Biochemist: Our target is an HMA domain-containing protein from Flavobacterium, perhaps just one domain of it, and the binder is a nanobody. Here are the two sequences.
Target: MKQTNPQILVFKTDITELCSNCEVAKKLNTHPLINEWSIDTEDKDNILRIVTTNIVPQQIIQLVTESGHYCSEL
Starting binder: QVQLQESGGGLVQAGGSLRLSCAASGSTSGIYRMGWYRQAPGKEREFVATIHNSGSTLYADSVKGRFTISRDNAKNTVYLQMNSLKPEDTAVYYCAVFRLASESEFRSTSYWGQGTQVTVSS

This is the structural model for those sequences.
Amino acid sequence: MKQTNPQILVFKTDITELCSNCEVAKKLNTHPLINEWSIDTEDKDNILRIVTTNIVPQQIIQLVTESGHYCSEL
Amino acid sequence: QVQLQESGGGLVQAGGSLRLSCAASGSTSGIYRMGWYRQAPGKEREFVATIHNSGSTLYADSVKGRFTISRDNAKNTVYLQMNSLKPEDTAVYYCAVFRLASESEFRSTSYWGQGTQVTVSS
Repeated sequence: MKQTNPQILVFKTDITELCSNCEVAKKLNTHPLINEWSIDTEDKDNILRIVTTNIVPQQIIQLVTESGHYCSEL
Repeated sequence: QVQLQESGGGLVQAGGSLRLSCAASGSTSGIYRMGWYRQAPGKEREFVATIHNSGSTLYADSVKGRFTISRDNAKNTVYLQMNSLKPEDTAVYYCAVFRLASESEFRSTSYWGQGTQVTVSS
């Protein structure tokens, strides 16, 4: 039985508030290759954690920066 | 948690059709997206189709025009109608659902079916 290992990507952001209608949340929720996400706003770096099927980090960076937020890979 | 029950896979000749179903039960409040993914022998799992709770759909380029994703909200069930099947569509197809625990918690999770085999013979 072959298993696909999930990729976990971690980013520093400036996202301190999130709502279900925010552009960032809409993009994270609709992207077909983003399986899970979380943002730890208690961390000074507002850490975005992404579990993905197969995506390169730049696609996440582009998604978040197009939403008006800073994003860099950790 | 969320339990998924898949059905509809099997063996079909090229050019034929199959309809996959996946029923979600359990803690289904907060499901915002449901979809289908596939994995052929020796390949990575790939996206096939997804449907958002808004009704918006997305398809992989390789299946556009041949596959249709739909859902029945009353039954928490997602369907994949697969027409004009080709041998390259042969794969294990996985149902997935994506759920928010709460908007205020900044977290989503995914649940995956066991997979159903689709085999398209020439």
Which surface of the target does the binder cover?

Structural biologist: It covers one edge strand, N35 to I39, plus the loop around H31 to I34, the helix end at L28 to T30, and a patch near E17 and L18. CDR3 lies along the strand: the backbones of F106 and S108 pair with those of the target's I39 and W37, and S110 bonds to E36. CDR1 reaches the loop through R33, while CDR2 and some framework residues rest on T30 and P32. Keep in mind that the structures, and the direction of every binding change we discuss, are computed predictions that no measurement has confirmed.

Biochemist: Start with F98L in CDR3. True or false: with this mutation, the binder no longer binds the target as well as the current lead, which for now is the starting design.

Structural biologist: True; predicted binding is far weaker, so the starting design stays the lead. F98 packs on the target's N35, and with L98 the model finds no trustworthy placement. Leucine is smaller and lacks the aromatic ring, so it may fill that spot less well.

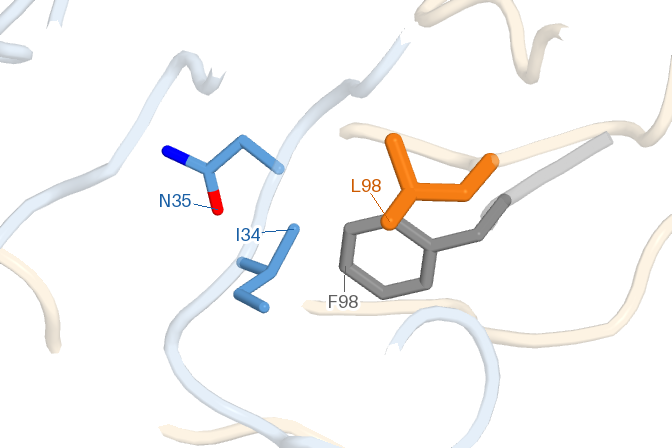
F98L in the binder beside the target's I34 and N35, with the old side chain in gray, the new one in orange and the target in blue. These views use one predicted model apiece and draw its polar contacts as dashes; the text follows the consensus of the predictions, so the two can differ.

Biochemist: Should F98L together with E105P, both in CDR3, go into the affinity-maturation round?

Structural biologist: No; the pair is predicted to undermine binding badly, and the lead is unchanged. F98 again gives up its packing on the target's N35 without a reliable new pose. E105 has no steady contact to lose. The result resembles that of F98L alone, so E105P at least doesn't appear to rescue it.

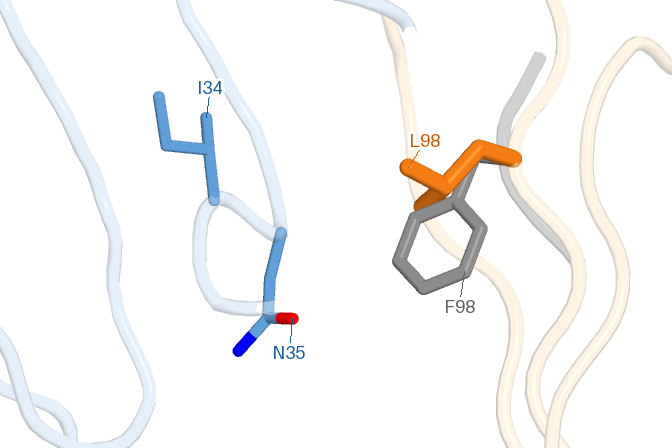
F98L in the binder, drawn with I34 and N35 of the target.

Biochemist: Next is S110A, near the end of CDR3. Does this variant gain or lose affinity compared with the current lead?

Structural biologist: It loses affinity, by prediction, and the lead stays put. S110 packs on the target's N35 and E36, and both its backbone and its side chain hydrogen-bond to E36. Alanine is about as small but has no hydroxyl, so the side-chain bond cannot form. That is a plausible reason why the model can't place this variant with confidence.

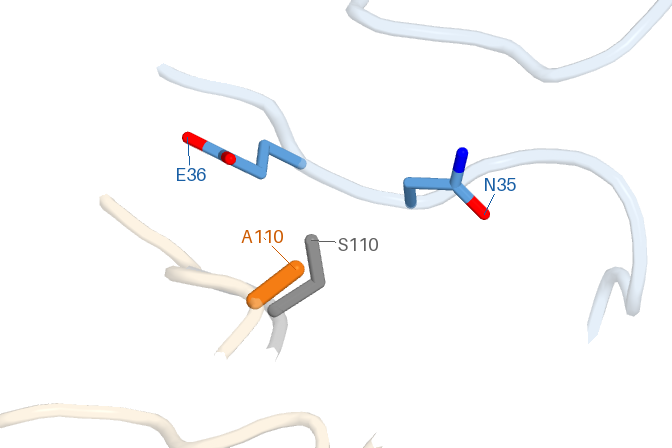
S110A in the binder, with the target's N35 and E36.

Biochemist: Comment on whether R33D in CDR1 plus S110Q in CDR3 favours or disfavours binding.

Structural biologist: The pair disfavours it strongly in the predictions, and the lead remains. R33's side chain hydrogen-bonds to the target's backbone at N29, H31 and I34; S110 holds E36. Neither replacement gets a dependable pose. Aspartate swaps a positive charge for a negative one and probably can't replace arginine's bonds, but the two mutations can't be judged separately here.

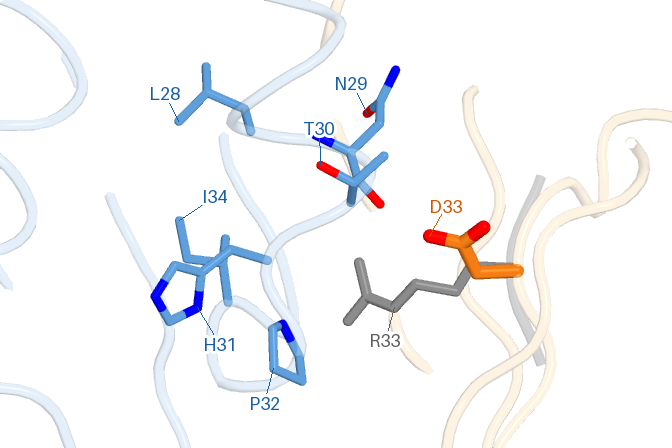
R33D in the binder, laid onto the earlier design's pose, with the target's L28, N29, T30, H31, P32 and I34.

Biochemist: Is T50H in CDR2 with F98N in CDR3 likely to be harmful to binding?

Structural biologist: Yes, likely harmful, so the lead holds. T50 only grazes the target's P32, whereas F98 packs on N35. Neither new side chain settles into a believable position. Asparagine is small and polar where an aromatic ring sat, which may cost packing, though T50H could share the blame.

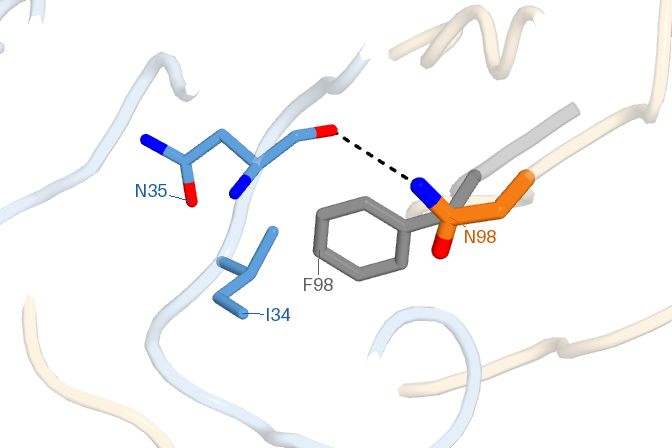
F98N in the binder, with I34 and N35 of the target.

Biochemist: True or false: with R107F and S110Q, both in CDR3, the binder no longer binds as well as the current lead.

Structural biologist: True; the model expects much weaker binding, and the lead doesn't move. R107 packs on the target's S38, and S110 packs on N35 and E36 while bonding to E36. No convincing pose emerges for either replacement. Glutamine is bulkier than serine and may crowd that site, but the loss can't be pinned on one mutation.

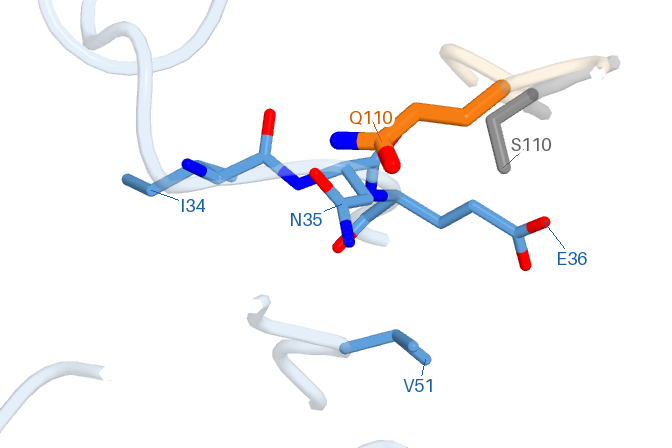
S110Q in the binder, laid onto the earlier design's pose, with the target's I34, N35, E36 and V51.

Biochemist: Should E105P in CDR3, on its own, go into the affinity-maturation round?

Structural biologist: Optional; predicted binding is about the same, and it isn't carried forward. E105 makes no steady contact with the target, and P105 does no more than brush W37. With so little touching before or after, a flat result is unsurprising.

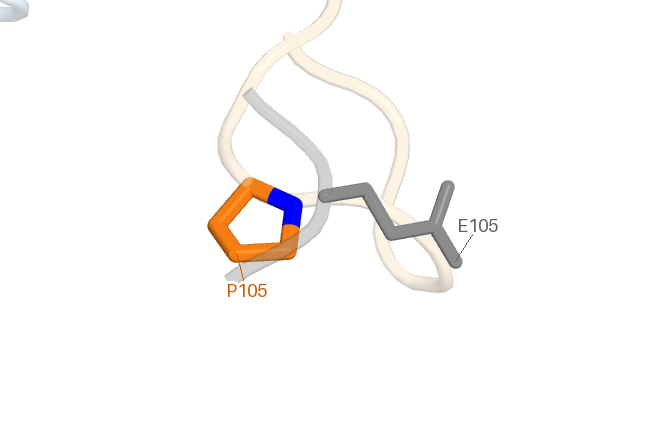
E105P in the binder, with the old binder laid onto the new pose and no target residue close enough to draw.

Biochemist: Now H52L in CDR2 with T109R in CDR3. Does the variant gain or lose affinity against the current lead?

Structural biologist: It gains affinity, according to the prediction, and becomes the new lead. Both H52 and L52 pack on the target's T30, and residue 109 only skims N35 and E36 either way. S108 even loses its side-chain bond to W37. Leucine may suit the contact with T30 because it is nonpolar and buries easily, but the gain belongs to the pair.

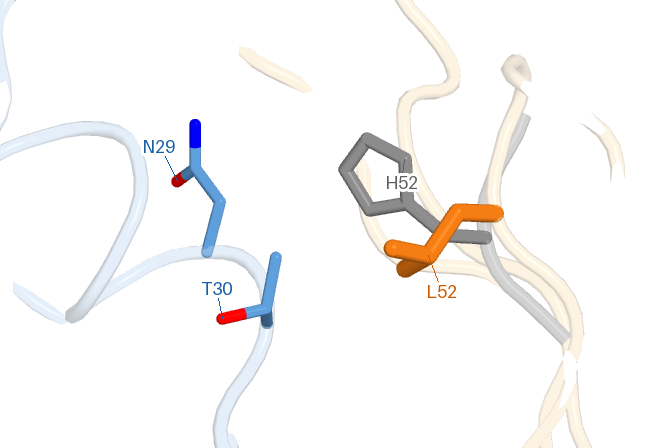
H52L in the binder, with the target's N29 and T30.

Biochemist: On that lead, comment on whether R33K in CDR1 favours or disfavours binding.

Structural biologist: It disfavours binding, and the predicted drop is large; the lead stays. R33 bonds to the target's backbone at N29, H31 and I34, while K33 gets no secure pose. Lysine keeps the positive charge, so charge alone seems not to be enough. Its single amine likely can't replace the several bonds arginine makes.

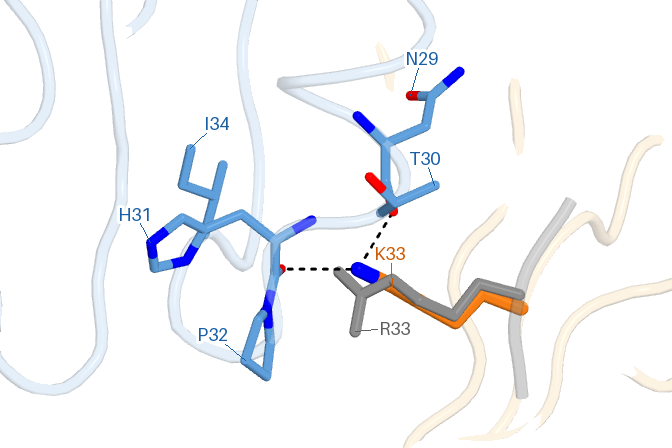
R33K in the binder, with the target's N29, T30, H31, P32 and I34.

Biochemist: Is L52N in CDR2 together with F106I in CDR3 likely to be harmful?

Structural biologist: Yes, likely very harmful, so we keep the lead. L52 packs on the target's T30. F106 packs on E17, L18 and T41, and its backbone pairs with I39. The model is unsure where either new residue goes. The pair removes a nonpolar side chain at one site and an aromatic ring at the other, and we can't tell which matters more.

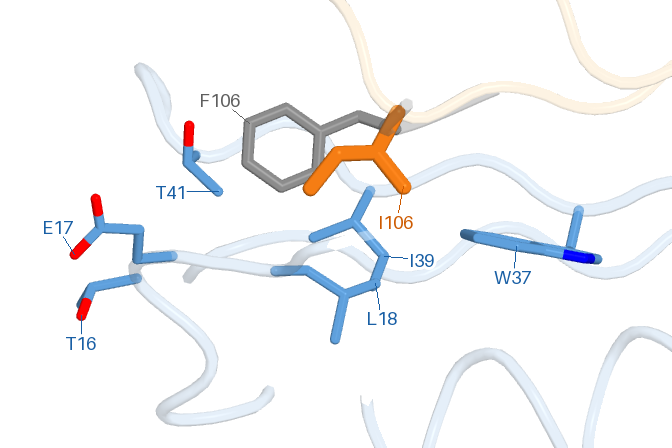
F106I in the binder, with the target's T16, E17, L18, W37, I39 and T41.

Biochemist: F98L comes back, this time on the current lead and with A101P, also in CDR3. True or false: the binder no longer binds as well as the lead.

Structural biologist: False; it is predicted to bind better, and it takes over as the lead. F98 packs on the target's N35, whereas L98 packs on N29. Elsewhere Y32 gains packing on T30, Y37 on P32 and R45 on T53. P101 touches nothing steadily, as A101 did. Proline is rigid and may steady the loop, but the credit can't be divided, and the background has changed since F98L was first tried.

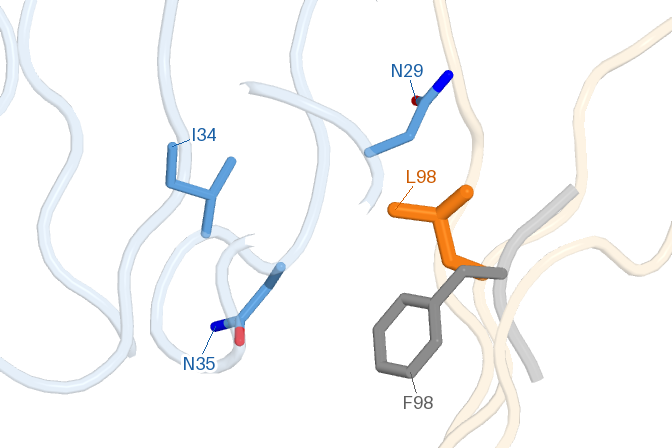
F98L in the binder, with N29, I34 and N35 of the target.

Biochemist: Should L58M in CDR2 with E105P in CDR3 go into the affinity-maturation round?

Structural biologist: Yes; the pair is predicted to improve binding and becomes the lead. Residue 58 packs on the target's P32 as leucine or as methionine. In this lead E105 already packs on L18, and P105 does the same. Proline removes a charge beside a nonpolar leucine, which may help, though L58M may contribute too.

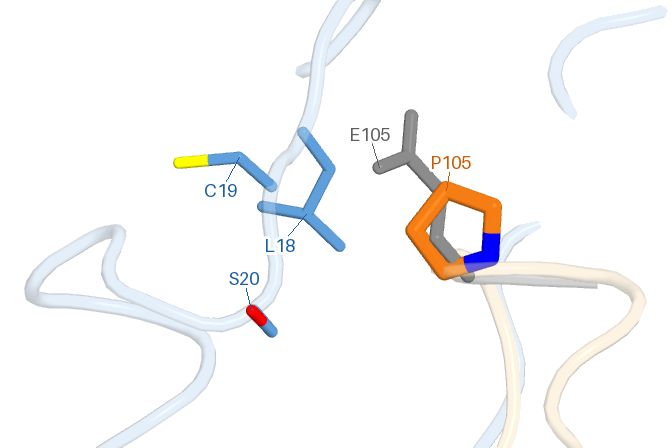
E105P in the binder, with the target's L18, C19 and S20.

Biochemist: Does the L52R variant, in CDR2, gain or lose affinity compared with the current lead?

Structural biologist: It loses a great deal of affinity in the prediction, and the lead stands. L52 packs on the target's T30; R52 has no pose worth trusting. Arginine is longer and charged, so it probably fits poorly where a compact nonpolar side chain was resting.

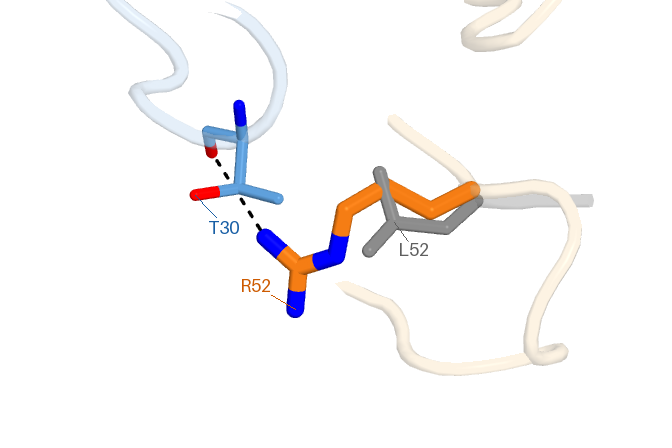
L52R in the binder, with T30 of the target.

Biochemist: Comment on whether L100Q with F106N, both in CDR3, favours or disfavours binding.

Structural biologist: It does neither; predicted binding is roughly level, and the lead is kept. L100 packs on the target's N29, while Q100 hydrogen-bonds to it. F106 packs on T16, E17, L18, I39 and T41; N106 packs only on L18 but keeps the backbone pairing with I39 and adds a side-chain bond to I39's backbone. The new polar bonds may offset the lost packing. Nearby, S108 trades its side-chain bond to W37's backbone for one to N29.

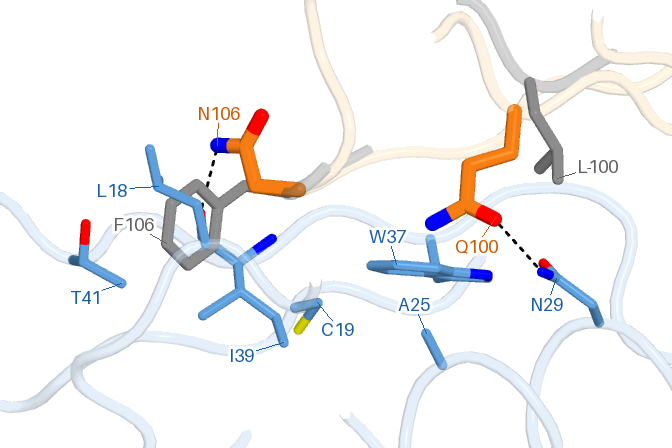
F106N and L100Q in the binder, with the target's L18, C19, A25, N29, W37, I39 and T41.

Biochemist: Is P105T with S108G, again in CDR3, likely to be harmful?

Structural biologist: Yes, likely harmful, and the lead is retained. T105 packs on the target's C19 and bonds to L18's backbone, where P105 packed on L18. G108 keeps only the backbone pairing with W37, losing the packing and both side-chain bonds. S110 also shifts its bonds from E36 to N35's backbone. Glycine has no side chain to offer W37, a likely part of the loss, though P105T isn't ruled out.

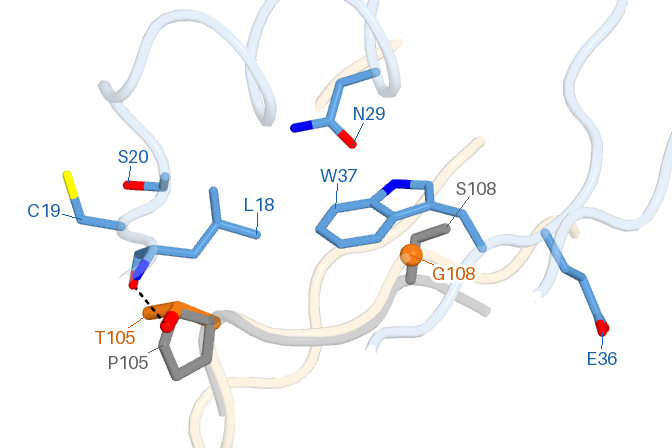
S108G and P105T in the binder, with the target's L18, C19, S20, N29, E36 and W37.

Biochemist: True or false: with R33F in CDR1 and R107D in CDR3, the binder no longer binds as well as the current lead.

Structural biologist: True; predicted binding falls sharply, and the lead is untouched. R33 bonds to the target's backbone at N29, H31 and I34, and R107 packs on S38. Both replacements are left without a credible pose. Phenylalanine's side chain can't form hydrogen bonds like arginine's, which may explain part of the fall, but R107D is tangled up in it.

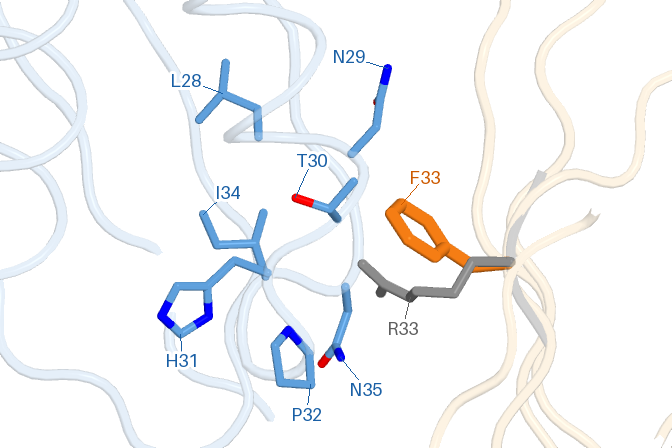
R33F in the binder, laid onto the earlier design's pose, with the target's L28, N29, T30, H31, P32, I34 and N35.

Biochemist: Should R99L in CDR3 go into the affinity-maturation round?

Structural biologist: Yes; it is predicted to strengthen binding, and it becomes the lead. It is a single mutation, so the gain is its own. Yet neither R99 nor L99 has a steady contact with the target, so the contacts don't explain the result.

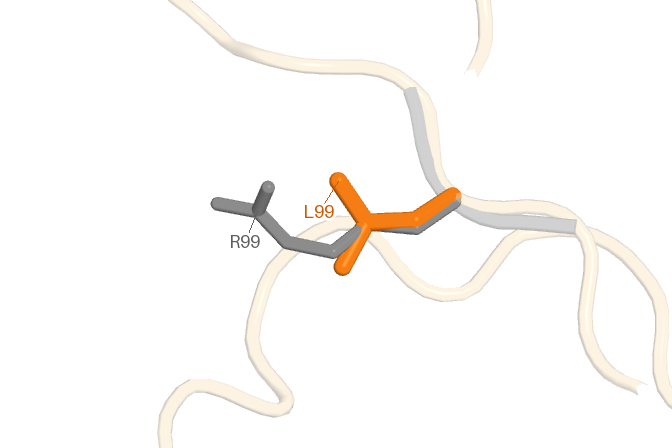
R99L in the binder, with no target residue close enough to draw.

Biochemist: And R109G with S110I in CDR3: does this variant gain or lose affinity?

Structural biologist: It loses affinity, by a wide margin in the prediction, and the lead survives. S110 packs on the target's N35 and E36 and bonds to E36 twice; I110 packs only on N35. Residue 109 hardly meets the target in either form. E44, T50 and W112 also lose packing on N54, P32 and N35. Isoleucine's side chain can't hydrogen-bond to E36, a likely contributor, though R109G came with it.

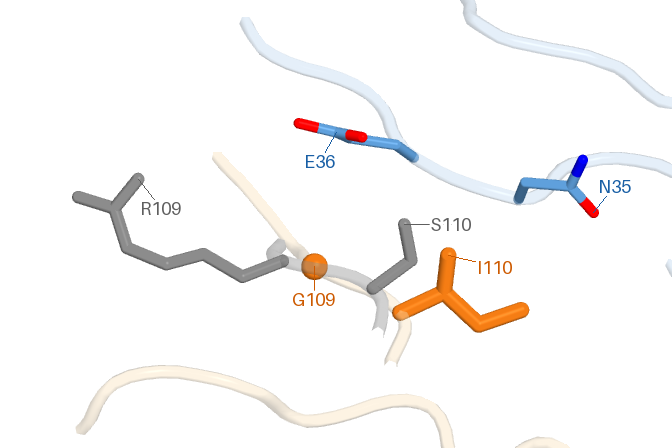
S110I and R109G in the binder, with the target's N35 and E36.

Biochemist: So which design finishes on top, and how does it differ from the start?

Structural biologist: The R99L design does. It carries H52L, L58M, F98L, R99L, A101P, E105P and T109R, and it is predicted to bind far better than the starting binder.
Final binder: QVQLQESGGGLVQAGGSLRLSCAASGSTSGIYRMGWYRQAPGKEREFVATILNSGSTMYADSVKGRFTISRDNAKNTVYLQMNSLKPEDTAVYYCAVLLLPSESPFRSRSYWGQGTQVTVSS

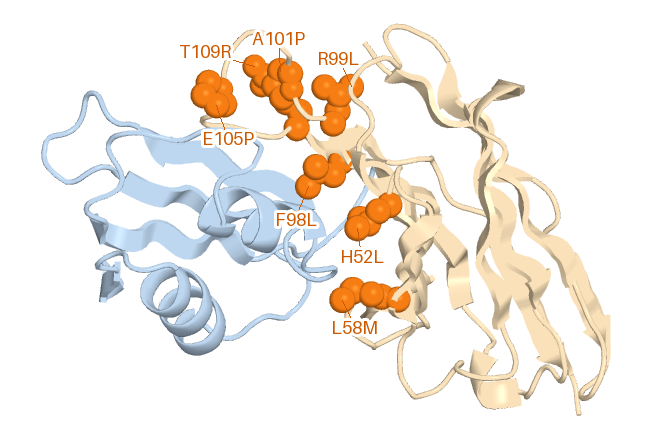
The whole final complex, with the target in pale blue, the binder in pale orange and the side chains that differ from the start as orange spheres.

Biochemist: What does this target want from a binder, then?

Structural biologist: The predictions favor a CDR3 that runs along the strand from N35 to I39, with an arginine from CDR1 holding the neighbouring loop.

Keep R33. Lysine alone fails badly, and aspartate and phenylalanine fail in pairs. Keep a small hydroxyl side chain at 110, facing E36: alanine alone is worse, and glutamine and isoleucine lose in company. Serine at 108 also looks worth keeping for W37, though glycine was tried only alongside P105T.

Against T30, position 52 favors a nonpolar leucine and rejects arginine. Against P32, leucine and methionine both pack at 58. Position 98 depends on context: leucine loses on the starting design but belongs to a winning pair later, with A101P. Proline at 105 is neutral alone at first, then part of a gain with L58M.

F106 packs broadly around L18, but asparagine there, paired with L100Q, holds level, so an aromatic ring isn't strictly required. R107 remains open, because both of its replacements came with other mutations. Leucine at 99 helps for reasons the contacts don't show.

Above all, avoid giving up the bonds to the loop's backbone and to E36, and avoid putting a charge against T30.